# Fitting a nanobody to the helices of FliS

How do you hold on to a patch of helices whose side chains are mostly nonpolar? Leucine, methionine and phenylalanine offer few hydrogen bonds to steer a partner, so a binder has to match their shape while accommodating the polar residues around them. That was the problem posed by this site on FliS, a flagellar protein from Alphaproteobacteria.

The target sequence: MQHNVHQLGVQAYGAARRTQTPLRVIVELYDAMLCAVAHAKQAKLEGRPENEFRAVERATQVLLGLDGVLNHDDSRARPLAETLHAYYKTTLVQVHRARAAKSPDAELRYASVQRQILTMREAFAAVAGVPSLVAQRSEKTA

The starting nanobody: EVQLVESGGGLVQAGGSLRLSCVASGITSSINFMAWYRQPPGNERDWVATILVFLPRYADSVKGRFTVSRDNAKNTLYLQMNSLEPEDTATYYCWDFFNKIWGQGTLVTVSS

Structure prediction before any mutation:
């Protein structure tokens, strides 16, 4: 499913997209990507390749959606958009390399991808005013 | 209400080095999404370097000579400039992608 086709339908009815900040949607997509990679890692550990394939497919669709909404037209935004584009391409390659790897290398590769996605998620969350996933864990232990 | 203040510019001989700083003040949650630009005399502002969290990128003309970095505790973006050339002469600005603000700039002059 193309992300732009779905969003165009929502934008035609208007109000939900205009009342929601774009950055909060980006953070939600990062959370979905983290969830998908976690599911792929768990499926690899459990020896369930069909579940792993579906999880990697979900992660791939989220990455394509994040890449598809980048603004390359504004000269002042373009360097950031190009950096994010390269990052999403690299991340996609890393996820598929993790899927292709054997245990225990695969799990280490998934864990590495999770850490870098989380770091980027936390940076977007700070700008968007969305709670940190790390700070929430710390509050639970207090 | 974010303000950006660049410093560290000056006159330097070709081959020399300078370190520029950009201090962000106010609500600075966007420090992970900033860039350096430069404006040579009589020309438009050109992109120099972007730092995206842990991912630096550089214009081809400065790769290998310039390094961008960040100190989150000080809300400061740095540009280390080595092997300076006369073509690097410009006013250097930091740019905040999300607040869409510039600093006032700091002049770098590289003499032959």

Numbering runs sequentially along each chain, without an antibody scheme, and every edit is in the nanobody. All structures and binding changes here came from a computational model, not from experiment. Each step was compared with the working design, the best one up to that point.

## L52Y/V53G

We began in CDR2, where Leu52 lay against the target's Leu80, Thr83, Leu84 and Met120, and Val53 against its Met120 and Ala123. With tyrosine and glycine there, predicted affinity decreased sharply, and the model could not place the nanobody reliably. The ring may have crowded the site, or glycine may have left a gap.

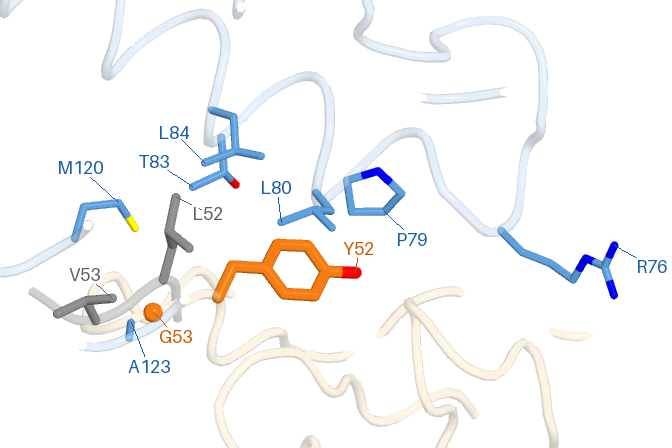
L52Y/V53G near target Leu80, Thr83 and Met120, with old side chains gray, new ones orange and target residues blue. In every panel, a dashed line is a polar contact in that particular model; the text goes by what most predictions agree on, which may be fewer bonds.

## F33W/L55V/F98M

This step touched all three loops. Phe33 in CDR1 met target Ala123, Phe124 and Val127; Leu55 in CDR2 met target Tyr87; and Phe98 in CDR3 met target Leu23, Leu80, Phe124 and Val127. The variant was predicted to bind far worse, with no dependable structure. All the replacements were hydrophobic, which suggests that shape mattered too.

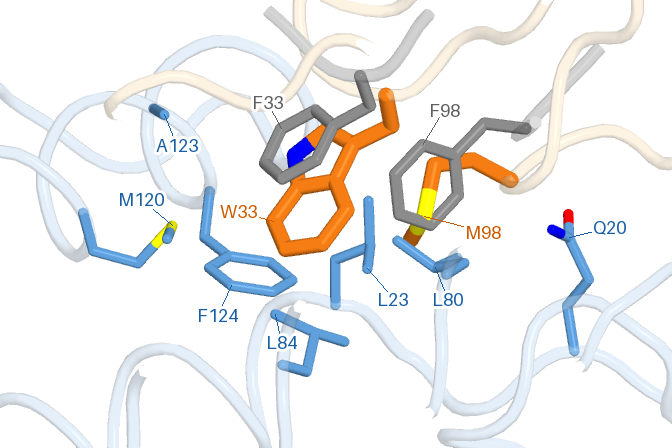
F33W and F98M beside target Leu23, Leu80 and Phe124.

## F33M/L55Q

Next, flexible methionine replaced the Phe33 ring beside target Phe124, and polar glutamine replaced Leu55 beside target Tyr87. The pair was expected to hurt badly. The binding mode became uncertain, perhaps because a flat ring or a nonpolar neighbour for the tyrosine was missed.

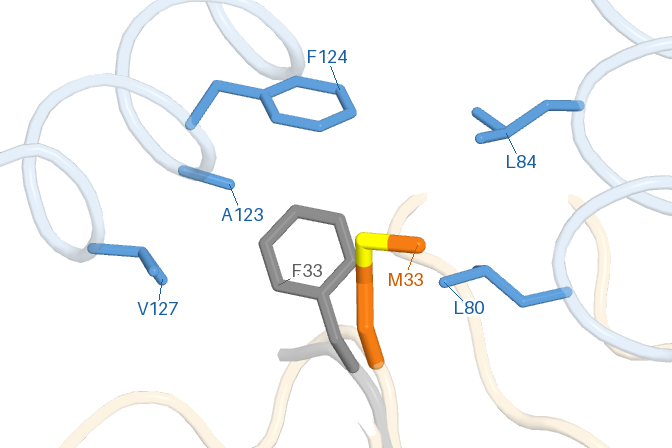
F33M overlaid on the earlier pose, near target Ala123, Phe124 and Val127.

## F33R/V53T

Phe33 and Val53, both neighbours of target Ala123, became arginine and threonine. By the model, this nanobody was much less likely to bind. No trustworthy complex emerged; burying a charge or a hydroxyl against nonpolar residues could have been costly.

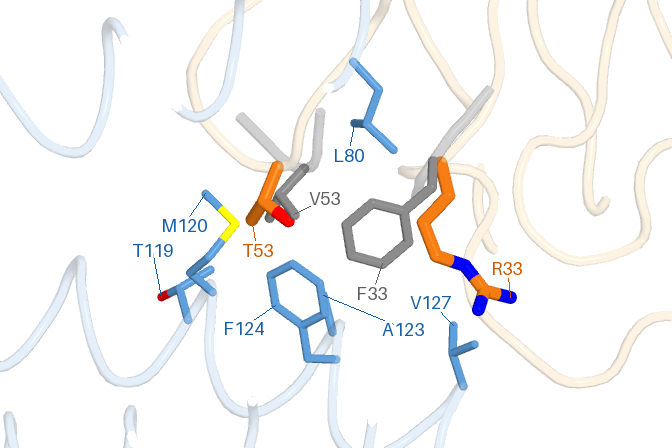
F33R/V53T overlaid on the earlier pose, near target Met120, Ala123 and Phe124.

## F33S/F97Y/F98Y

Here Phe33 shrank to serine, while two CDR3 rings gained hydroxyls: Phe97, which lay along target Arg76, Ala77, Pro79 and Leu80, and Phe98, which shared target Phe124 and Val127 with Phe33. Predicted affinity fell steeply, and the pose was unresolved. Removing a ring and adding polarity near that shared patch was a plausible cause, though no edit was tested alone.

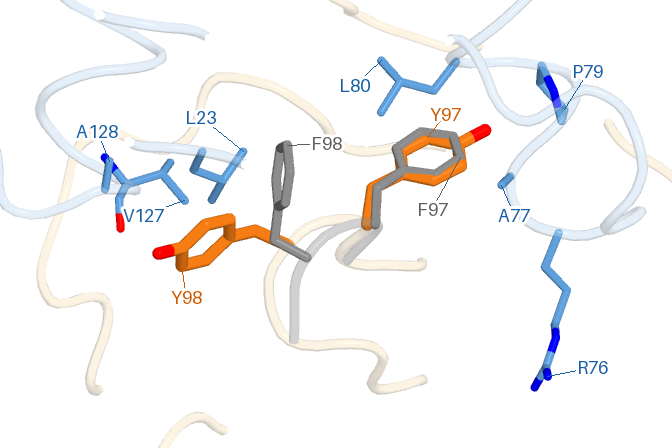
F97Y and F98Y overlaid on the earlier pose, near target Leu23, Pro79, Leu80 and Val127.

## F54L/R57N/F97L

In CDR2, Phe54 covered target Gln116, Thr119 and Met120, and Arg57 made a salt bridge to target Glu82 and a hydrogen bond to target Thr83. They became leucine and asparagine, and Phe97, beside target Pro79, became leucine. This was predicted to impair binding severely, leaving no reliable placement. Asparagine cannot form a salt bridge, and the smaller leucines may have covered too little surface.

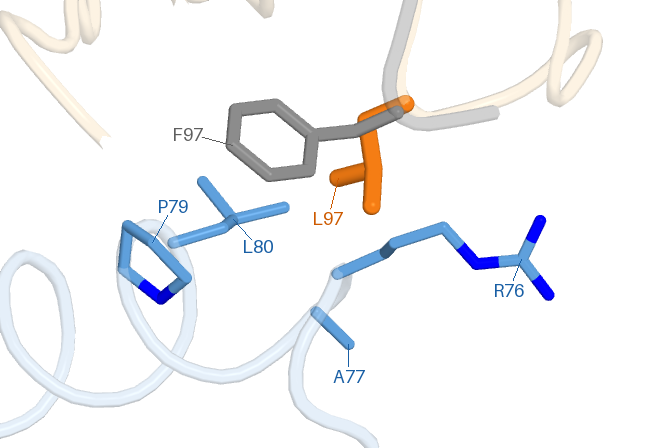
F97L overlaid on the earlier pose, near target Arg76, Pro79 and Leu80.

## S30N/F97M

Ser30 in CDR1, which only grazed target Val127, became asparagine, while methionine replaced Phe97 along target Arg76, Ala77, Pro79 and Leu80. The model expected much weaker binding and settled on no convincing complex. The lost ring seemed the likelier cause, given how peripheral Ser30 was.

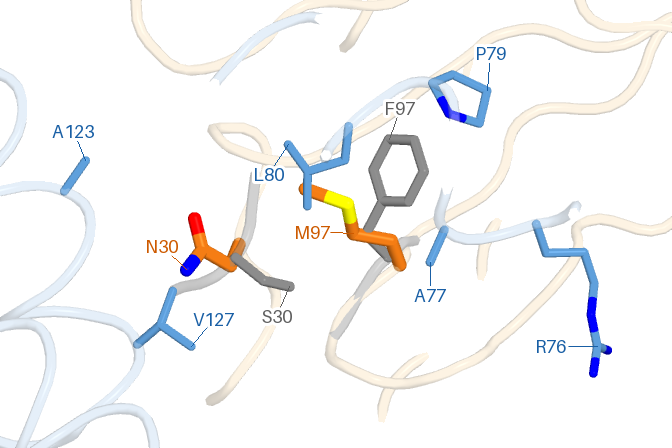
S30N/F97M overlaid on the earlier pose, near target Pro79, Leu80 and Val127.

## N32Y/L52I

Asn32 in CDR1, resting on target Ala123, became tyrosine. Leu52, among target Leu80, Thr83, Leu84 and Met120, became its isomer isoleucine. Predicted affinity increased greatly, and this became the working design.

Tyr32 still met Ala123. Ile52 kept Leu80 and Thr83 but gave up Leu84 and Met120, while the nanobody's Val53 reached target Thr119 and its Leu55 reached target Thr83. Perhaps the reshaped side chain let CDR2 settle better, or the ring covered Ala123 more fully. The two effects could not be separated.

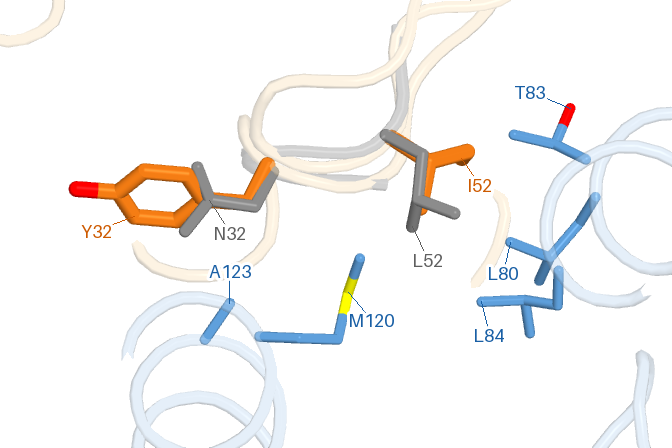
N32Y/L52I beside target Leu80, Thr83 and Ala123.

## S29G/I31L/F97Y

In CDR1, Ser29 touched target Ala126 and Ile31 had no consistent partner; they became glycine and leucine. Phe97, along target Arg76, Ala77, Pro79 and Leu80, became tyrosine. The result was predicted to bind better, so all three edits joined the working design.

Neither Gly29 nor Leu31 held a lasting contact, Tyr97 kept only Leu80, and the nanobody's Phe54 lost target Gln116. The contacts therefore did not explain the gain. Still, Tyr97 was evidently compatible with the site, pointing suspicion at the other edits in F33S/F97Y/F98Y.

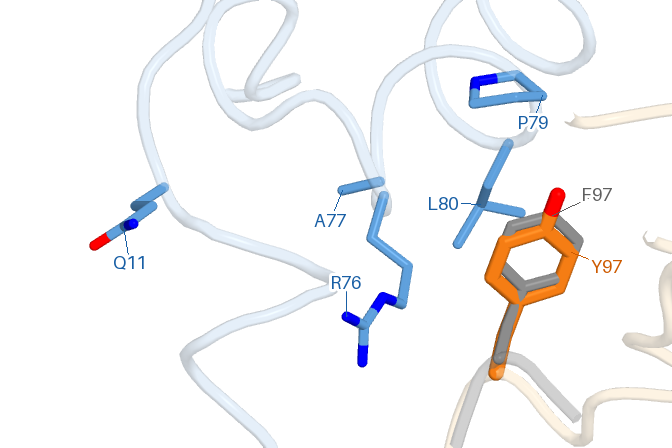
F97Y beside target Arg76, Pro79 and Leu80.

## I52V/F54P/F98I

Three side chains then shrank: Ile52, against target Leu80 and Thr83; Phe54, now against target Tyr87, Thr119 and Met120; and Phe98, against target Leu23, Phe124 and Val127. Predicted affinity dropped a long way.

Val52 traded Leu80 for Met120, Pro54 kept only Thr119, and Ile98 merely brushed Val127. The nanobody's Val53 also left target Met120 and Ala123. The smaller residues probably left too much nonpolar surface uncovered.

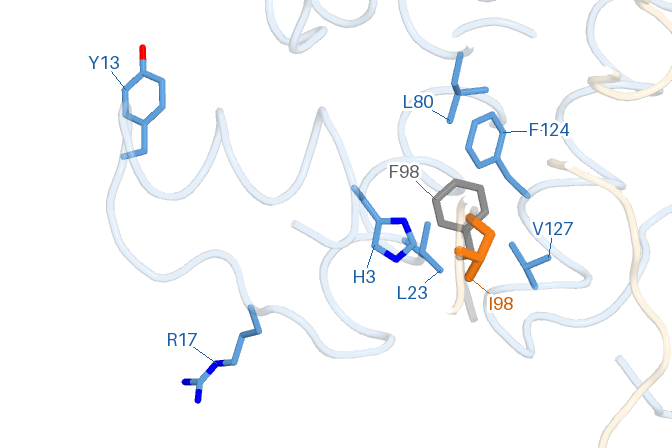
F98I near target Leu23, Phe124 and Val127.

## F54M/Y97D/N99R

Methionine replaced Phe54 over target Tyr87, Thr119 and Met120. Aspartate replaced Tyr97 beside target Leu80, and arginine replaced Asn99, a CDR3 residue without a regular partner. Together they were predicted to impair binding heavily.

New contacts did appear. Asp97 hydrogen-bonded to the backbone of target Gln11 and Ala12, Arg99 skimmed target Leu8, and the nanobody's Tyr37 bonded to the backbone of target Arg76. But Met54 retained only Thr119, the nanobody's Leu55 lost target Thr83, and Asp97 put a charge against Leu80. The new bonds apparently could not make up for the lost rings.

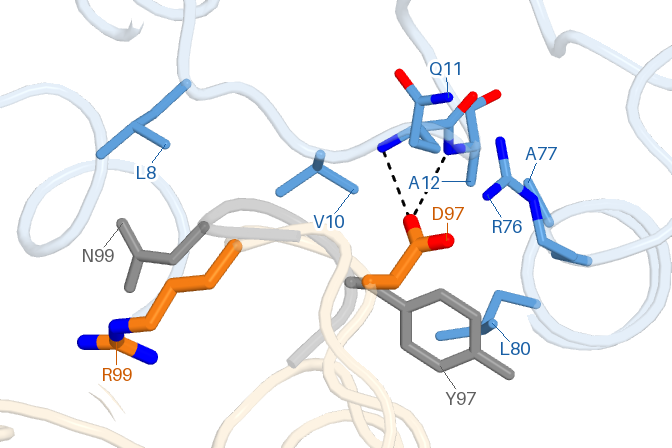
Y97D and N99R near target Leu8, Gln11, Ala12 and Leu80.

## V53A/F98L/N99S

This step trimmed Val53, against target Met120 and Ala123, and Phe98, against target Leu23, Phe124 and Val127, and turned the unengaged Asn99 into serine. The model rated the variant far less likely to bind and could not position it with confidence. Alanine and leucine may have left hollows in the interface.

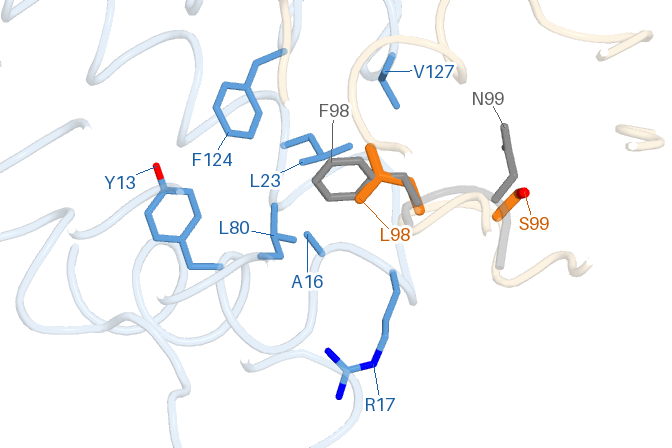
F98L and N99S near target Leu23, Phe124 and Val127.

## Y32I/F33L

Two CDR1 rings became aliphatic: Tyr32, on target Ala123, and Phe33, on target Ala123, Phe124 and Val127. The change was expected to hurt considerably. The complex was ill-defined, suggesting again that hydrophobicity alone was not enough.

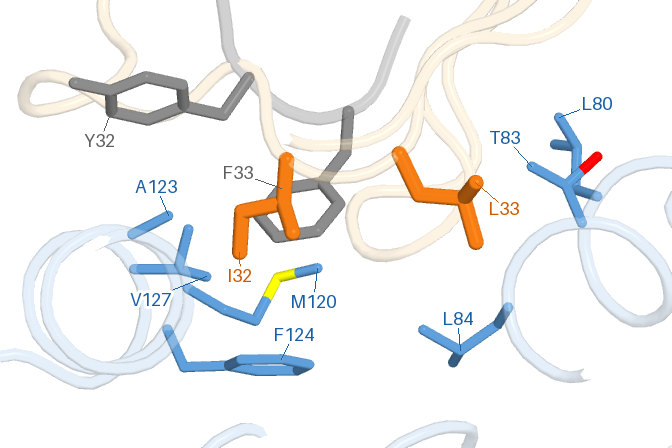
Y32I/F33L near target Ala123, Phe124 and Val127.

## F33W/I52T/F54W

Tryptophan replaced both Phe33, beside target Ala123, Phe124 and Val127, and Phe54, beside target Tyr87, Thr119 and Met120. Ile52, against target Leu80 and Thr83, became threonine. This variant was predicted to bind worse, though by less than the other setbacks.

Trp33 extended to target Leu80, Leu84 and Met120 and hydrogen-bonded to the Ala123 backbone. Thr52, however, made only glancing contact, Trp54 shifted to target Ala86, Tyr87 and Thr90, and the nanobody's Leu55 lost target Thr83, Tyr87 and Met120. A loosened CDR2 may have outweighed the broader reach of Trp33.

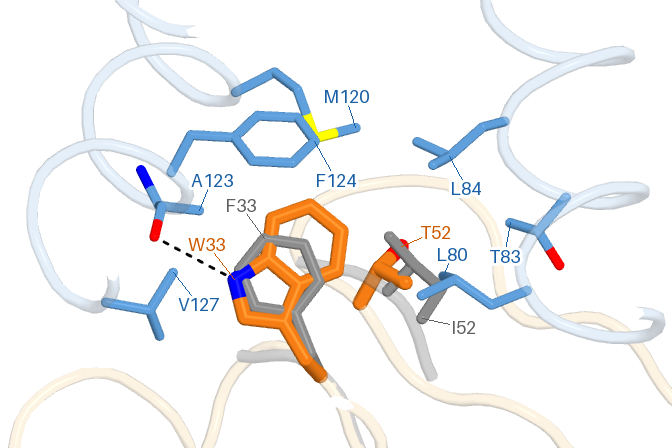
F33W and I52T among target Leu80, Leu84, Met120 and Ala123.

## Y32N/V53P/Y97M

Tyr32, on target Ala123, reverted to asparagine. Val53, on target Met120 and Ala123, became proline, and Tyr97, on target Leu80, became methionine. Predicted affinity decreased markedly, and no credible pose remained. Proline may have distorted CDR2, and methionine at 97 had accompanied a large predicted loss before.

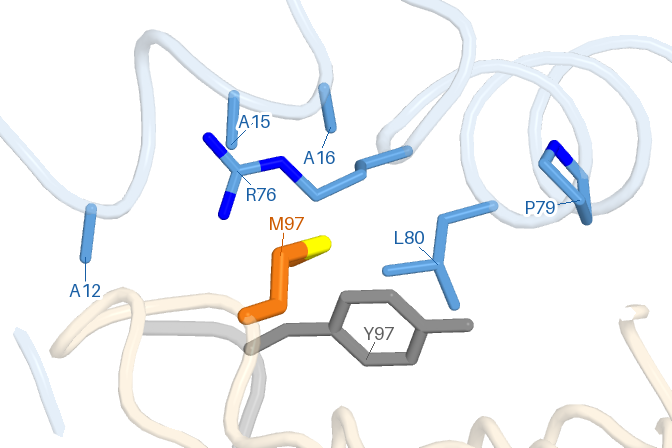
Y97M near target Arg76, Pro79 and Leu80.

## What FliS asks of a binder

The best design overall carried S29G/I31L/N32Y/L52I/F97Y. It had a confidently modelled interface and was predicted to bind far better than the start.

Its sequence: EVQLVESGGGLVQAGGSLRLSCVASGITGSLYFMAWYRQPPGNERDWVATIIVFLPRYADSVKGRFTVSRDNAKNTLYLQMNSLEPEDTATYYCWDYFNKIWGQGTLVTVSS

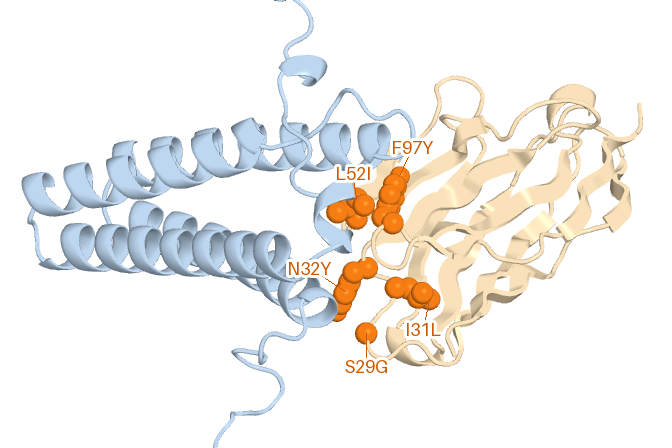
The final complex, with target pale blue, binder pale orange and side chains that differ from the start as orange spheres.

The predictions favored aromatic rings over the nonpolar helices: the nanobody's Phe33 and Phe98 on target Phe124 and Val127, Phe54 on target Tyr87 and Met120, Tyr32 on target Ala123, and Tyr97 on target Leu80. Between them, they favored branched aliphatic side chains, with the nanobody's Ile52, Val53 and Leu55 against target Leu80, Thr83, Tyr87 and Met120. At the polar edge, the nanobody's Arg57 kept its salt bridge to target Glu82, while its unedited Trp47, Trp95 and Trp102 covered target Pro79 and Arg76.

Since edits always came in groups, these preferences remain inferences. The predictions argued against shrinking the rings, putting charge against the nonpolar patch, or placing glycine or proline at nanobody positions 53 and 54 where they were tried. They favored keeping the close hydrophobic fit over trading it for new hydrogen bonds.